# Antibody mutations at the surface of a MmcQ/YjbR family protein

The target, a MmcQ/YjbR family DNA-binding protein from the Sinorhizobium/Ensifer group: MLTEELEKLALSLPGTQENAHFGTRDFRVGKRIFMSLPEAGRVVFKFTRDQQRMLLEMEPGVCAAVPGGWGDRGWTSLYFVGADEELIRQSMETAWRNVAPKNLVRKNGRH

The starting antibody Fv: VH: EVQLVQSGAEVKKPGSSVKVSCKASGYTKTYYAISWVRQAPGQGLEWMGEIVTRVLLPYYAQKFQGRVTITADESTSTAYMELSSLRSEDTAVYYCARLVLPDNSFDYWGQGTLVTVSS VL: NFMLTQPHSVSESPGKTVTISCTRSSGNILDSQVQWYQQRPGSAPTTVIYRNNKRFSGVPDRFSGSIDSSSNSASLTISGLKTEDEADYYCQSSEPFITVHVFGGGTKLTVL

Folding the sequences together gives this model.
Amino acid sequence: MLTEELEKLALSLPGTQENAHFGTRDFRVGKRIFMSLPEAGRVVFKFTRDQQRMLLEMEPGVCAAVPGGWGDRGWTSLYFVGADEELIRQSMETAWRNVAPKNLVRKNGRH
Amino acid sequence: EVQLVQSGAEVKKPGSSVKVSCKASGYTKTYYAISWVRQAPGQGLEWMGEIVTRVLLPYYAQKFQGRVTITADESTSTAYMELSSLRSEDTAVYYCARLVLPDNSFDYWGQGTLVTVSS
Amino acid sequence: NFMLTQPHSVSESPGKTVTISCTRSSGNILDSQVQWYQQRPGSAPTTVIYRNNKRFSGVPDRFSGSIDSSSNSASLTISGLKTEDEADYYCQSSEPFITVHVFGGGTKLTVL
Repeated sequence: MLTEELEKLALSLPGTQENAHFGTRDFRVGKRIFMSLPEAGRVVFKFTRDQQRMLLEMEPGVCAAVPGGWGDRGWTSLYFVGADEELIRQSMETAWRNVAPKNLVRKNGRH
Repeated sequence: EVQLVQSGAEVKKPGSSVKVSCKASGYTKTYYAISWVRQAPGQGLEWMGEIVTRVLLPYYAQKFQGRVTITADESTSTAYMELSSLRSEDTAVYYCARLVLPDNSFDYWGQGTLVTVSS
Repeated sequence: NFMLTQPHSVSESPGKTVTISCTRSSGNILDSQVQWYQQRPGSAPTTVIYRNNKRFSGVPDRFSGSIDSSSNSASLTISGLKTEDEADYYCQSSEPFITVHVFGGGTKLTVL
């Protein structure tokens, strides 16, 4: 998947806006960050610890926890240049659902 | 047991390029990168860049961006580092090392390759 | 990027305890992990400590790592010092979100 395709997919999620923090591009809903683009070829998603553990077990070749305290809180890297498009879409939607307001989650029952 | 074996020492002229190889042997079941770290005589360790081997995705230290190219061949378990436009200050021992994700720790080191740049 | 600052040299007698410090210049040291490497003259580095305080396989338990979050620093402690511990020691850490790895300047340990 190309970076531009990833960006379009993120912005297709209800209430999602692009922003930045400390020079790093991020994507937010309800002012809460659910993903960021810290460097080429890699995206970081806000997961729960259980979601992170499951992804790391399923896809050990294309993902890793962020190091240190951020990874301990569920932030997880995905090397999207090497990942299947469906995995990227499902991971992104999962991260979005973790931070989106409940009314937006109900409206977006499927994406 | 993991071993990293590097190509032999090289003597180069300024303005030329060098390509150092690093062959990994032994089983590895985790994600890792092969990083390149250099050490000039009497100096400390300096990270140059790495390649995430499963996705063949390189990352470079800003100091070396544009001069270093890191590649890998999964079929031979070999990583390569090519440094171009060599100068005398590029004289160093060049190590490959396995970086373990997510820890960002180097668990195994190659024996080092001395590259000497002289006119 | 950040820097890791180590003392240039430390020395101590056999059987005593030495501590080598490693201070991170920016960013919270707890947002990444700290490793320690030993390098004897003419040899490649070898891993001593990873993930702040975990000993690498084969490393004696007299080597330990710790973090002091209030000073944004890490320490390598070697108790029961032996002459074979004489080496250069490097700390290393990383940026939490981008692929950047940084070594400290190194500390020469002399065992007198």

The site spans target Pro38 to Val44, Leu56 to Arg73, and Tyr79 to Gly82. Heavy CDR2 gathers around target Tyr79, while light CDR3 meets target Glu39, Arg42 and Trp70. Antibody residues are labelled heavy or light and numbered sequentially along each chain; unlabelled residues are the target's. All structures and binding outcomes here are computed predictions, not measurements.

## Heavy CDR2, light CDR3 and the CDR1 loops

Q: What happens when heavy p.Leu57Tyr is paired with light p.Thr99Asn?

A: The mutant ranks far lower, so the starting Fv remains the working design. Originally, heavy Leu57 rests against Gly41, Tyr79 and Val81, and light Thr99 hydrogen-bonds to Glu39. The mutant cannot be placed reliably on the target, so its contacts offer no explanation.

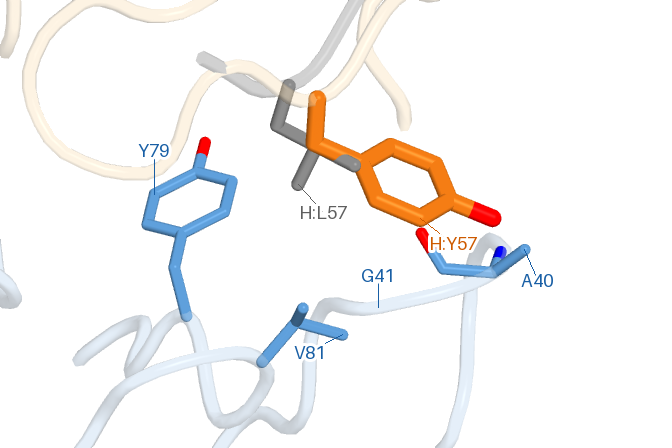
Heavy p.Leu57Tyr is shown with the old side chain gray, the new one orange, and target Ala40, Gly41, Tyr79 and Val81 blue. Dashes in these pictures mark polar contacts in a single prediction; the discussion ignores those that don't recur across predictions.

Q: How does light p.Ser32Glu fare?

A: It is predicted to be harmless, but brings no gain and is not kept. The serine grazes Gly68 and the glutamate grazes Pro67, suggesting a peripheral position. Heavy Pro102 also loses contact with Ala65.

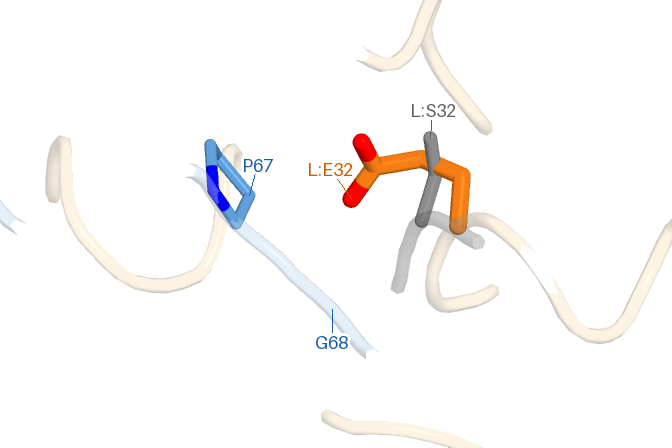
Light p.Ser32Glu appears beside target Pro67 and Gly68.

Q: What about its neighbor, light p.Gln33Tyr?

A: This mutant ranks higher and becomes the working design. Where glutamine only brushes Gly68, tyrosine lies against both Pro67 and Gly68. A flat ring probably suits the proline ring and exposed glycine backbone.

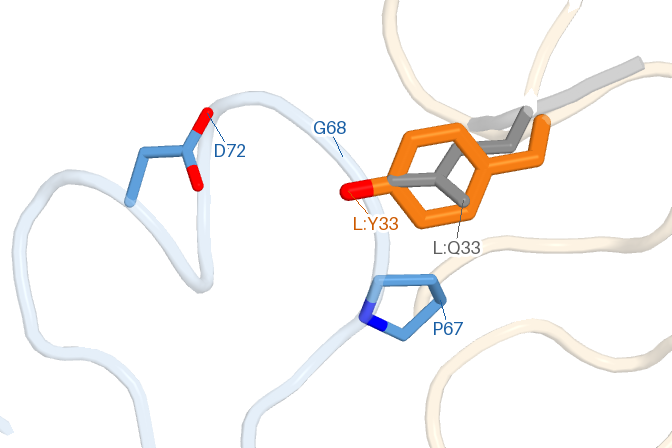
Light p.Gln33Tyr is drawn with target Pro67, Gly68 and Asp72.

Q: What is the effect of heavy p.Tyr31Asn?

A: The ranking hardly moves, and tyrosine stays. Asparagine trades contact with Gly61 for contact with Pro60 and hydrogen bonds to the backbone of Pro60 and Cys63, apparently an even exchange.

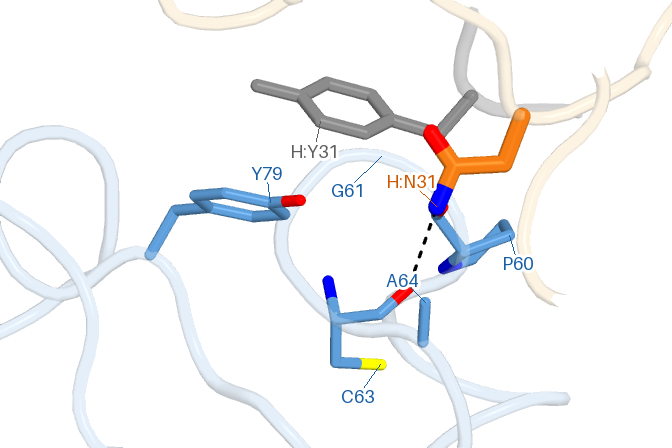
Heavy p.Tyr31Asn is shown near target Pro60, Gly61 and Cys63.

## Light CDR3 beside target Glu39

Q: How does light p.Thr99Tyr compare with the working design?

A: It scores far below and is dropped. Threonine hydrogen-bonds to Glu39 through both backbone and side chain. Tyrosine keeps only the backbone bond of that pair, though it touches Glu39 and Arg42 and bonds to Tyr79. Among other shifts, heavy Tyr59 leaves Tyr79. The new contacts seem not to replace a small hydroxyl group positioned for Glu39.

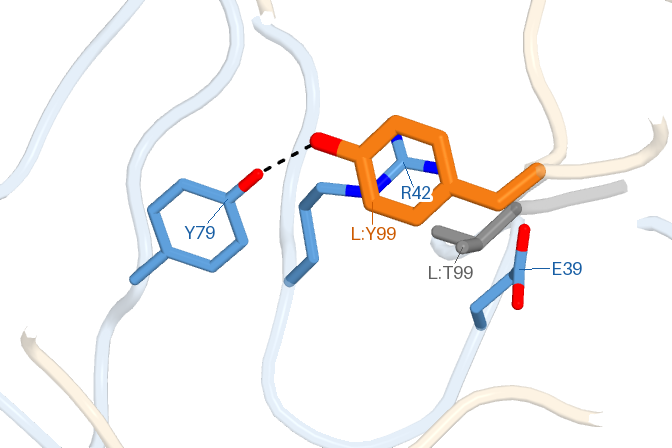
Light p.Thr99Tyr appears with target Glu39, Arg42 and Tyr79.

Q: And light p.Thr99Asn on its own?

A: It is predicted to bind far more weakly, so threonine stays. Asparagine also keeps the backbone bond and gains one to Tyr79, but loses the side-chain bond to Glu39. Since two very different sizes fare alike, that bond is a likelier cause than bulk alone. This mutation may also account for the first mutant's fall.

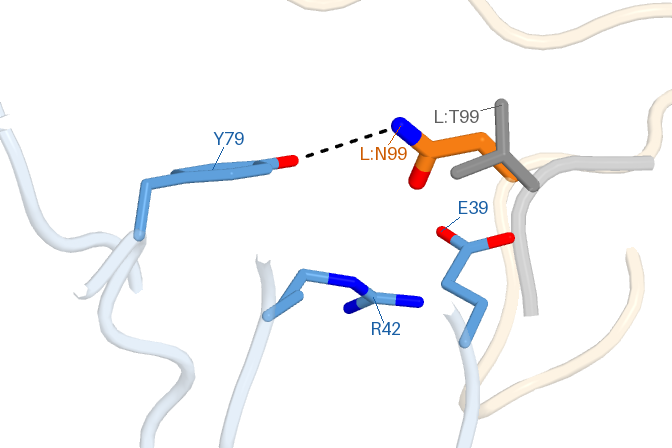
Light p.Thr99Asn is drawn among target Glu39, Arg42 and Tyr79.

## Target Pro60 to Gly69 and the adjoining surface

Q: What does heavy p.Pro102Asn do?

A: It is computed to be strongly favorable and joins the working design. Proline simply leans on Ala65, whereas asparagine contacts Ala64 and hydrogen-bonds to the Ala65 backbone. The amide plausibly satisfies an exposed polar group on this strand, and removing proline may let the loop adjust. Heavy Arg54 also gains a bond to the Pro60 backbone, and heavy Asn104 meets Pro67.

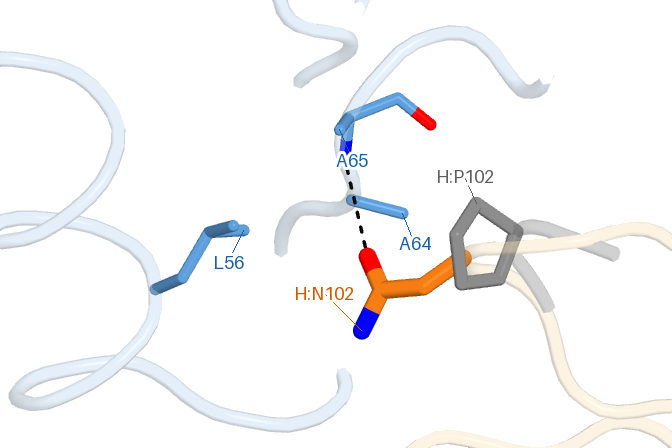
Heavy p.Pro102Asn is shown with target Leu56, Ala64 and Ala65.

Q: How do heavy p.Arg54Ile and heavy p.Leu57Phe fare together?

A: The pair is predicted to be harmful and is set aside. Isoleucine retains contact with Gly61 but loses Val62 and arginine's bond to Pro60. Phenylalanine gains Ala40 but gives up leucine's contact with Tyr79. Either mutation could be responsible, and a new salt bridge from light Asp31 to Arg73 does not compensate.

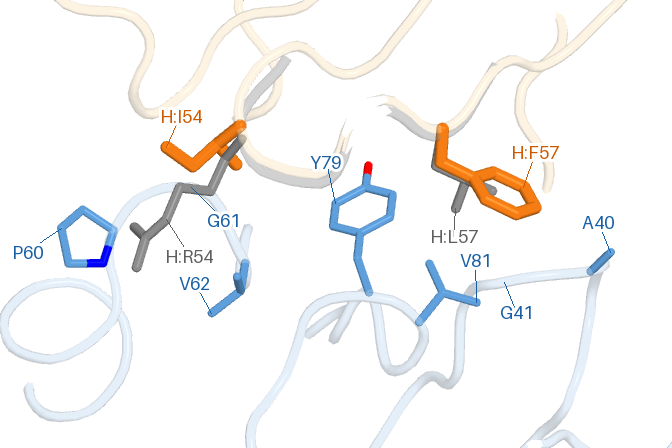
Heavy p.Arg54Ile and heavy p.Leu57Phe appear with target Ala40, Pro60, Gly61, Val62 and Tyr79.

Q: What follows from heavy p.Tyr31Val with light p.Leu30Ile?

A: The mutant ranks about level and is not kept. Valine still touches Gly61 and adds a backbone bond with Pro60, while isoleucine preserves the backbone bond with Gly69. Such bonds need no particular side chain. Elsewhere, heavy Leu101 replaces heavy Tyr59 against Tyr79, and bonds from heavy Arg54 to Pro60 and light Asp31 to Trp70 disappear.

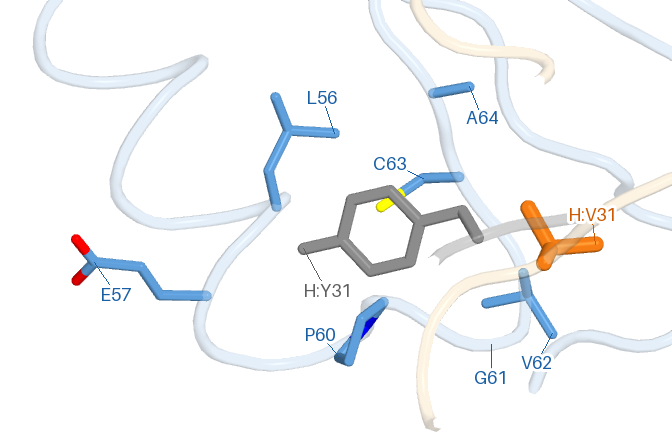
Heavy p.Tyr31Val is drawn beside target Pro60, Gly61, Val62 and Cys63.

Q: Where does light p.Tyr33Phe plus light p.Ile98Leu rank?

A: It roughly ties with the working design, which is unchanged. Phenylalanine covers Pro67 and Gly68 without the bond that tyrosine now makes to Asp72, suggesting that the ring matters more than its hydroxyl. Leucine keeps contact with Pro38 and adds Glu39, while heavy Arg54 loses its Pro60 bond.

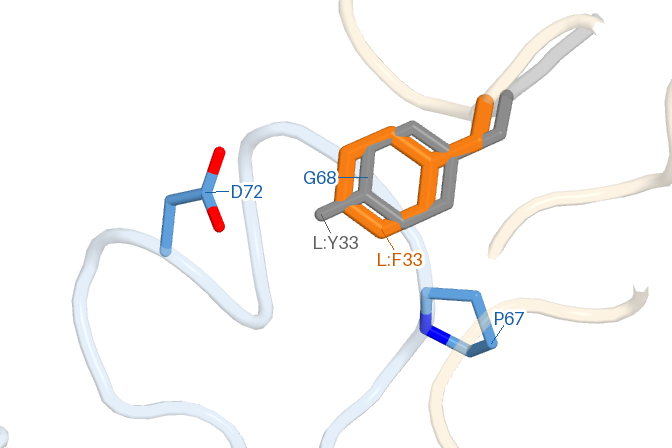
Light p.Tyr33Phe is shown with target Pro67, Gly68 and Asp72.

## The heavy chain around target Tyr79 and Gly61

Q: What does heavy p.Leu57Gln change?

A: Binding is predicted to weaken, so leucine stays. Leucine fits against Gly41, Tyr79 and Val81, but glutamine only skims Ala40, Gly41 and Val81. A polar amide probably suits this largely nonpolar patch poorly, and like phenylalanine it misses Tyr79.

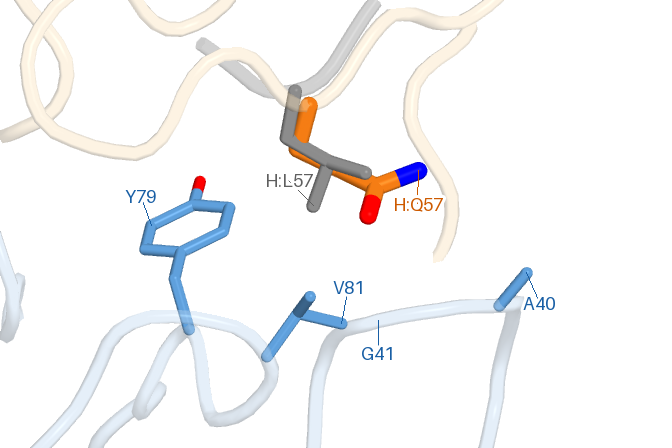
Heavy p.Leu57Gln appears near target Ala40, Gly41, Tyr79 and Val81.

Q: What comes of combining heavy p.Tyr31Leu and heavy p.Asn104Ala?

A: The mutant scores above the working design, and both mutations are carried forward. Tyrosine touches Pro60 and Gly61; leucine makes a backbone bond with Pro60 and nestles against Gly61, Val62, Cys63 and Tyr79. Alanine keeps asparagine's contact with Pro67. Heavy Leu101 also reaches Tyr79, while heavy Arg54 loses its Pro60 bond. Broader nonpolar packing is a plausible reason, but neither mutation is tested alone.

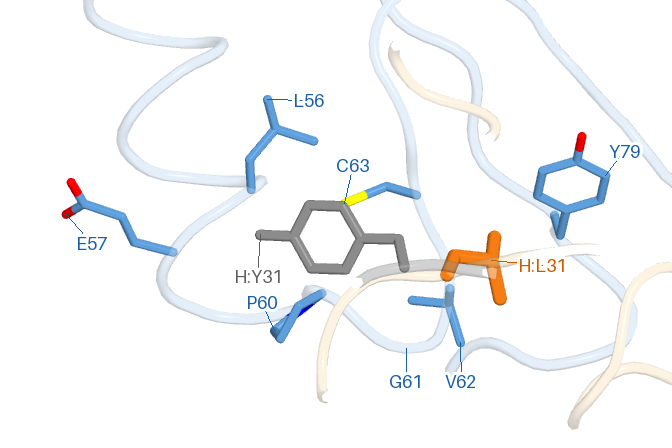
Heavy p.Tyr31Leu is drawn with target Pro60, Gly61, Val62, Cys63 and Tyr79.

Q: How does heavy p.Val55Tyr fare?

A: It is computed to be neutral, and valine stays. Tyrosine keeps contact with Tyr79, adds Gly82 and bonds to the Gly61 backbone, to which heavy Arg54 now also bonds. Heavy Tyr59 loses Tyr79, perhaps offsetting those gains.

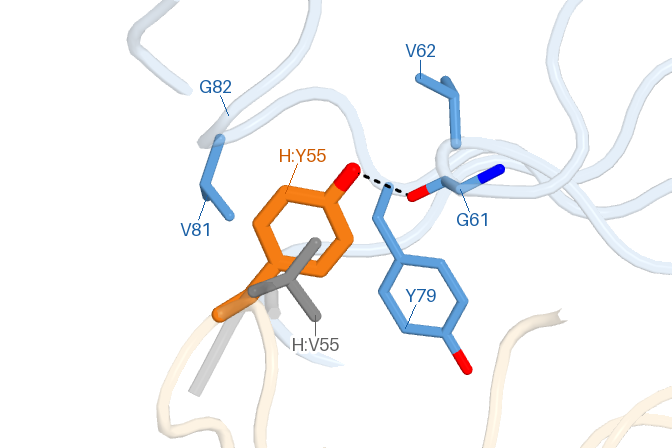
Heavy p.Val55Tyr is shown beside target Gly61, Tyr79 and Gly82.

Q: What about heavy p.Thr30Val with heavy p.Arg54His?

A: The ranking is essentially unchanged, and neither is adopted. Before and after, heavy position 30 scarcely reaches Pro60 and heavy position 54 just brushes Gly61, so little seems to depend on them here.

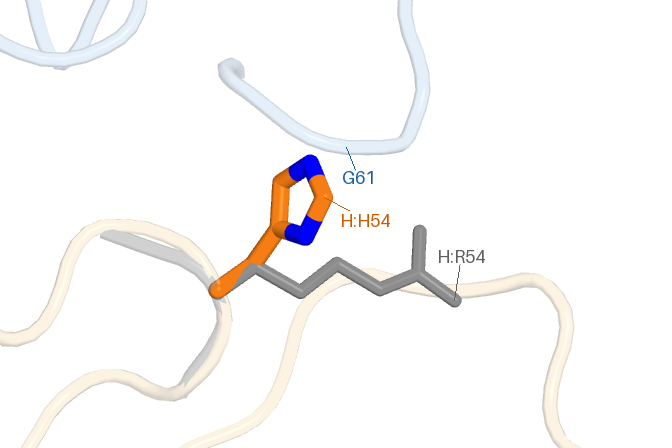
Heavy p.Arg54His appears next to target Gly61.

## The CDR3 loops near target Val66 and Pro67

Q: What happens with heavy p.Asp103Met and light p.Phe97Tyr?

A: This mutant ranks lower and is dropped. Heavy position 103 only grazes Pro67 either way. Light Tyr97 keeps the backbone bond to Arg42, but contacts His21 and Phe22 instead of Val44, Val66 and Trp70. Its hydroxyl may be unwelcome in that hydrophobic cluster. Heavy Asn102 also loses its bond to Ala65, and heavy Leu57 leaves Val81. Neither mutation can be blamed alone.

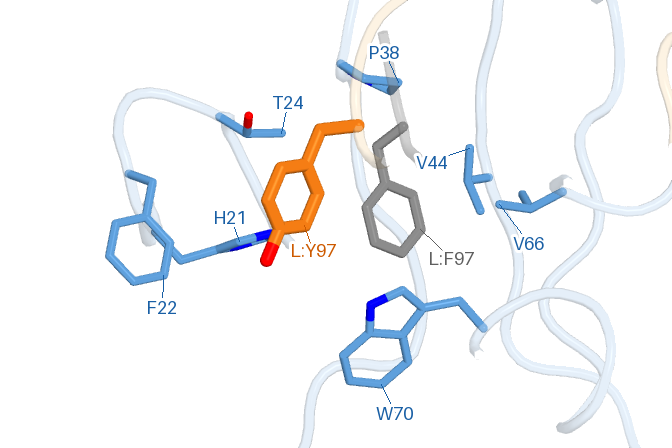
Light p.Phe97Tyr is drawn with target His21, Phe22, Val44, Val66 and Trp70.

## The whole interface

The best design of the series: VH: EVQLVQSGAEVKKPGSSVKVSCKASGYTKTLYAISWVRQAPGQGLEWMGEIVTRVLLPYYAQKFQGRVTITADESTSTAYMELSSLRSEDTAVYYCARLVLNDASFDYWGQGTLVTVSS VL: NFMLTQPHSVSESPGKTVTISCTRSSGNILDSYVQWYQQRPGSAPTTVIYRNNKRFSGVPDRFSGSIDSSSNSASLTISGLKTEDEADYYCQSSEPFITVHVFGGGTKLTVL

It carries light p.Gln33Tyr with heavy p.Tyr31Leu, p.Pro102Asn and p.Asn104Ala. It ranks far higher than the start, and its interface is predicted with confidence.

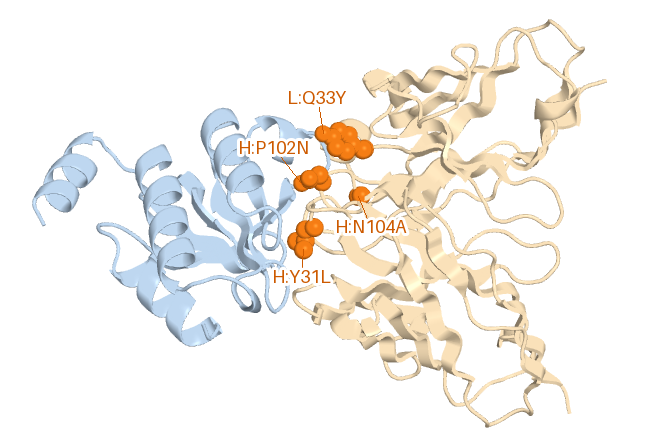
The final complex shows the target in pale blue and the antibody in pale orange, with side chains that differ from the start as orange spheres.

The predictions favor small, well-placed polar side chains at two positions: threonine at light 99 for Glu39, and asparagine at heavy 102 for the Ala65 backbone. They also favor an aromatic ring at light 33 over Pro67 and Gly68, and leucine at heavy 57 against Tyr79 and Val81. Paired mutations give less certain support to leucine at heavy 31 with alanine at heavy 104, and to phenylalanine at light 97 among Val44, Val66 and Trp70.

They disfavor tyrosine or asparagine at light 99, glutamine at heavy 57 and, more tentatively, an aromatic ring at that heavy position. Extra contacts alone do not ensure a higher rank, especially when they displace the Glu39 hydrogen bond or the nonpolar packing around Tyr79.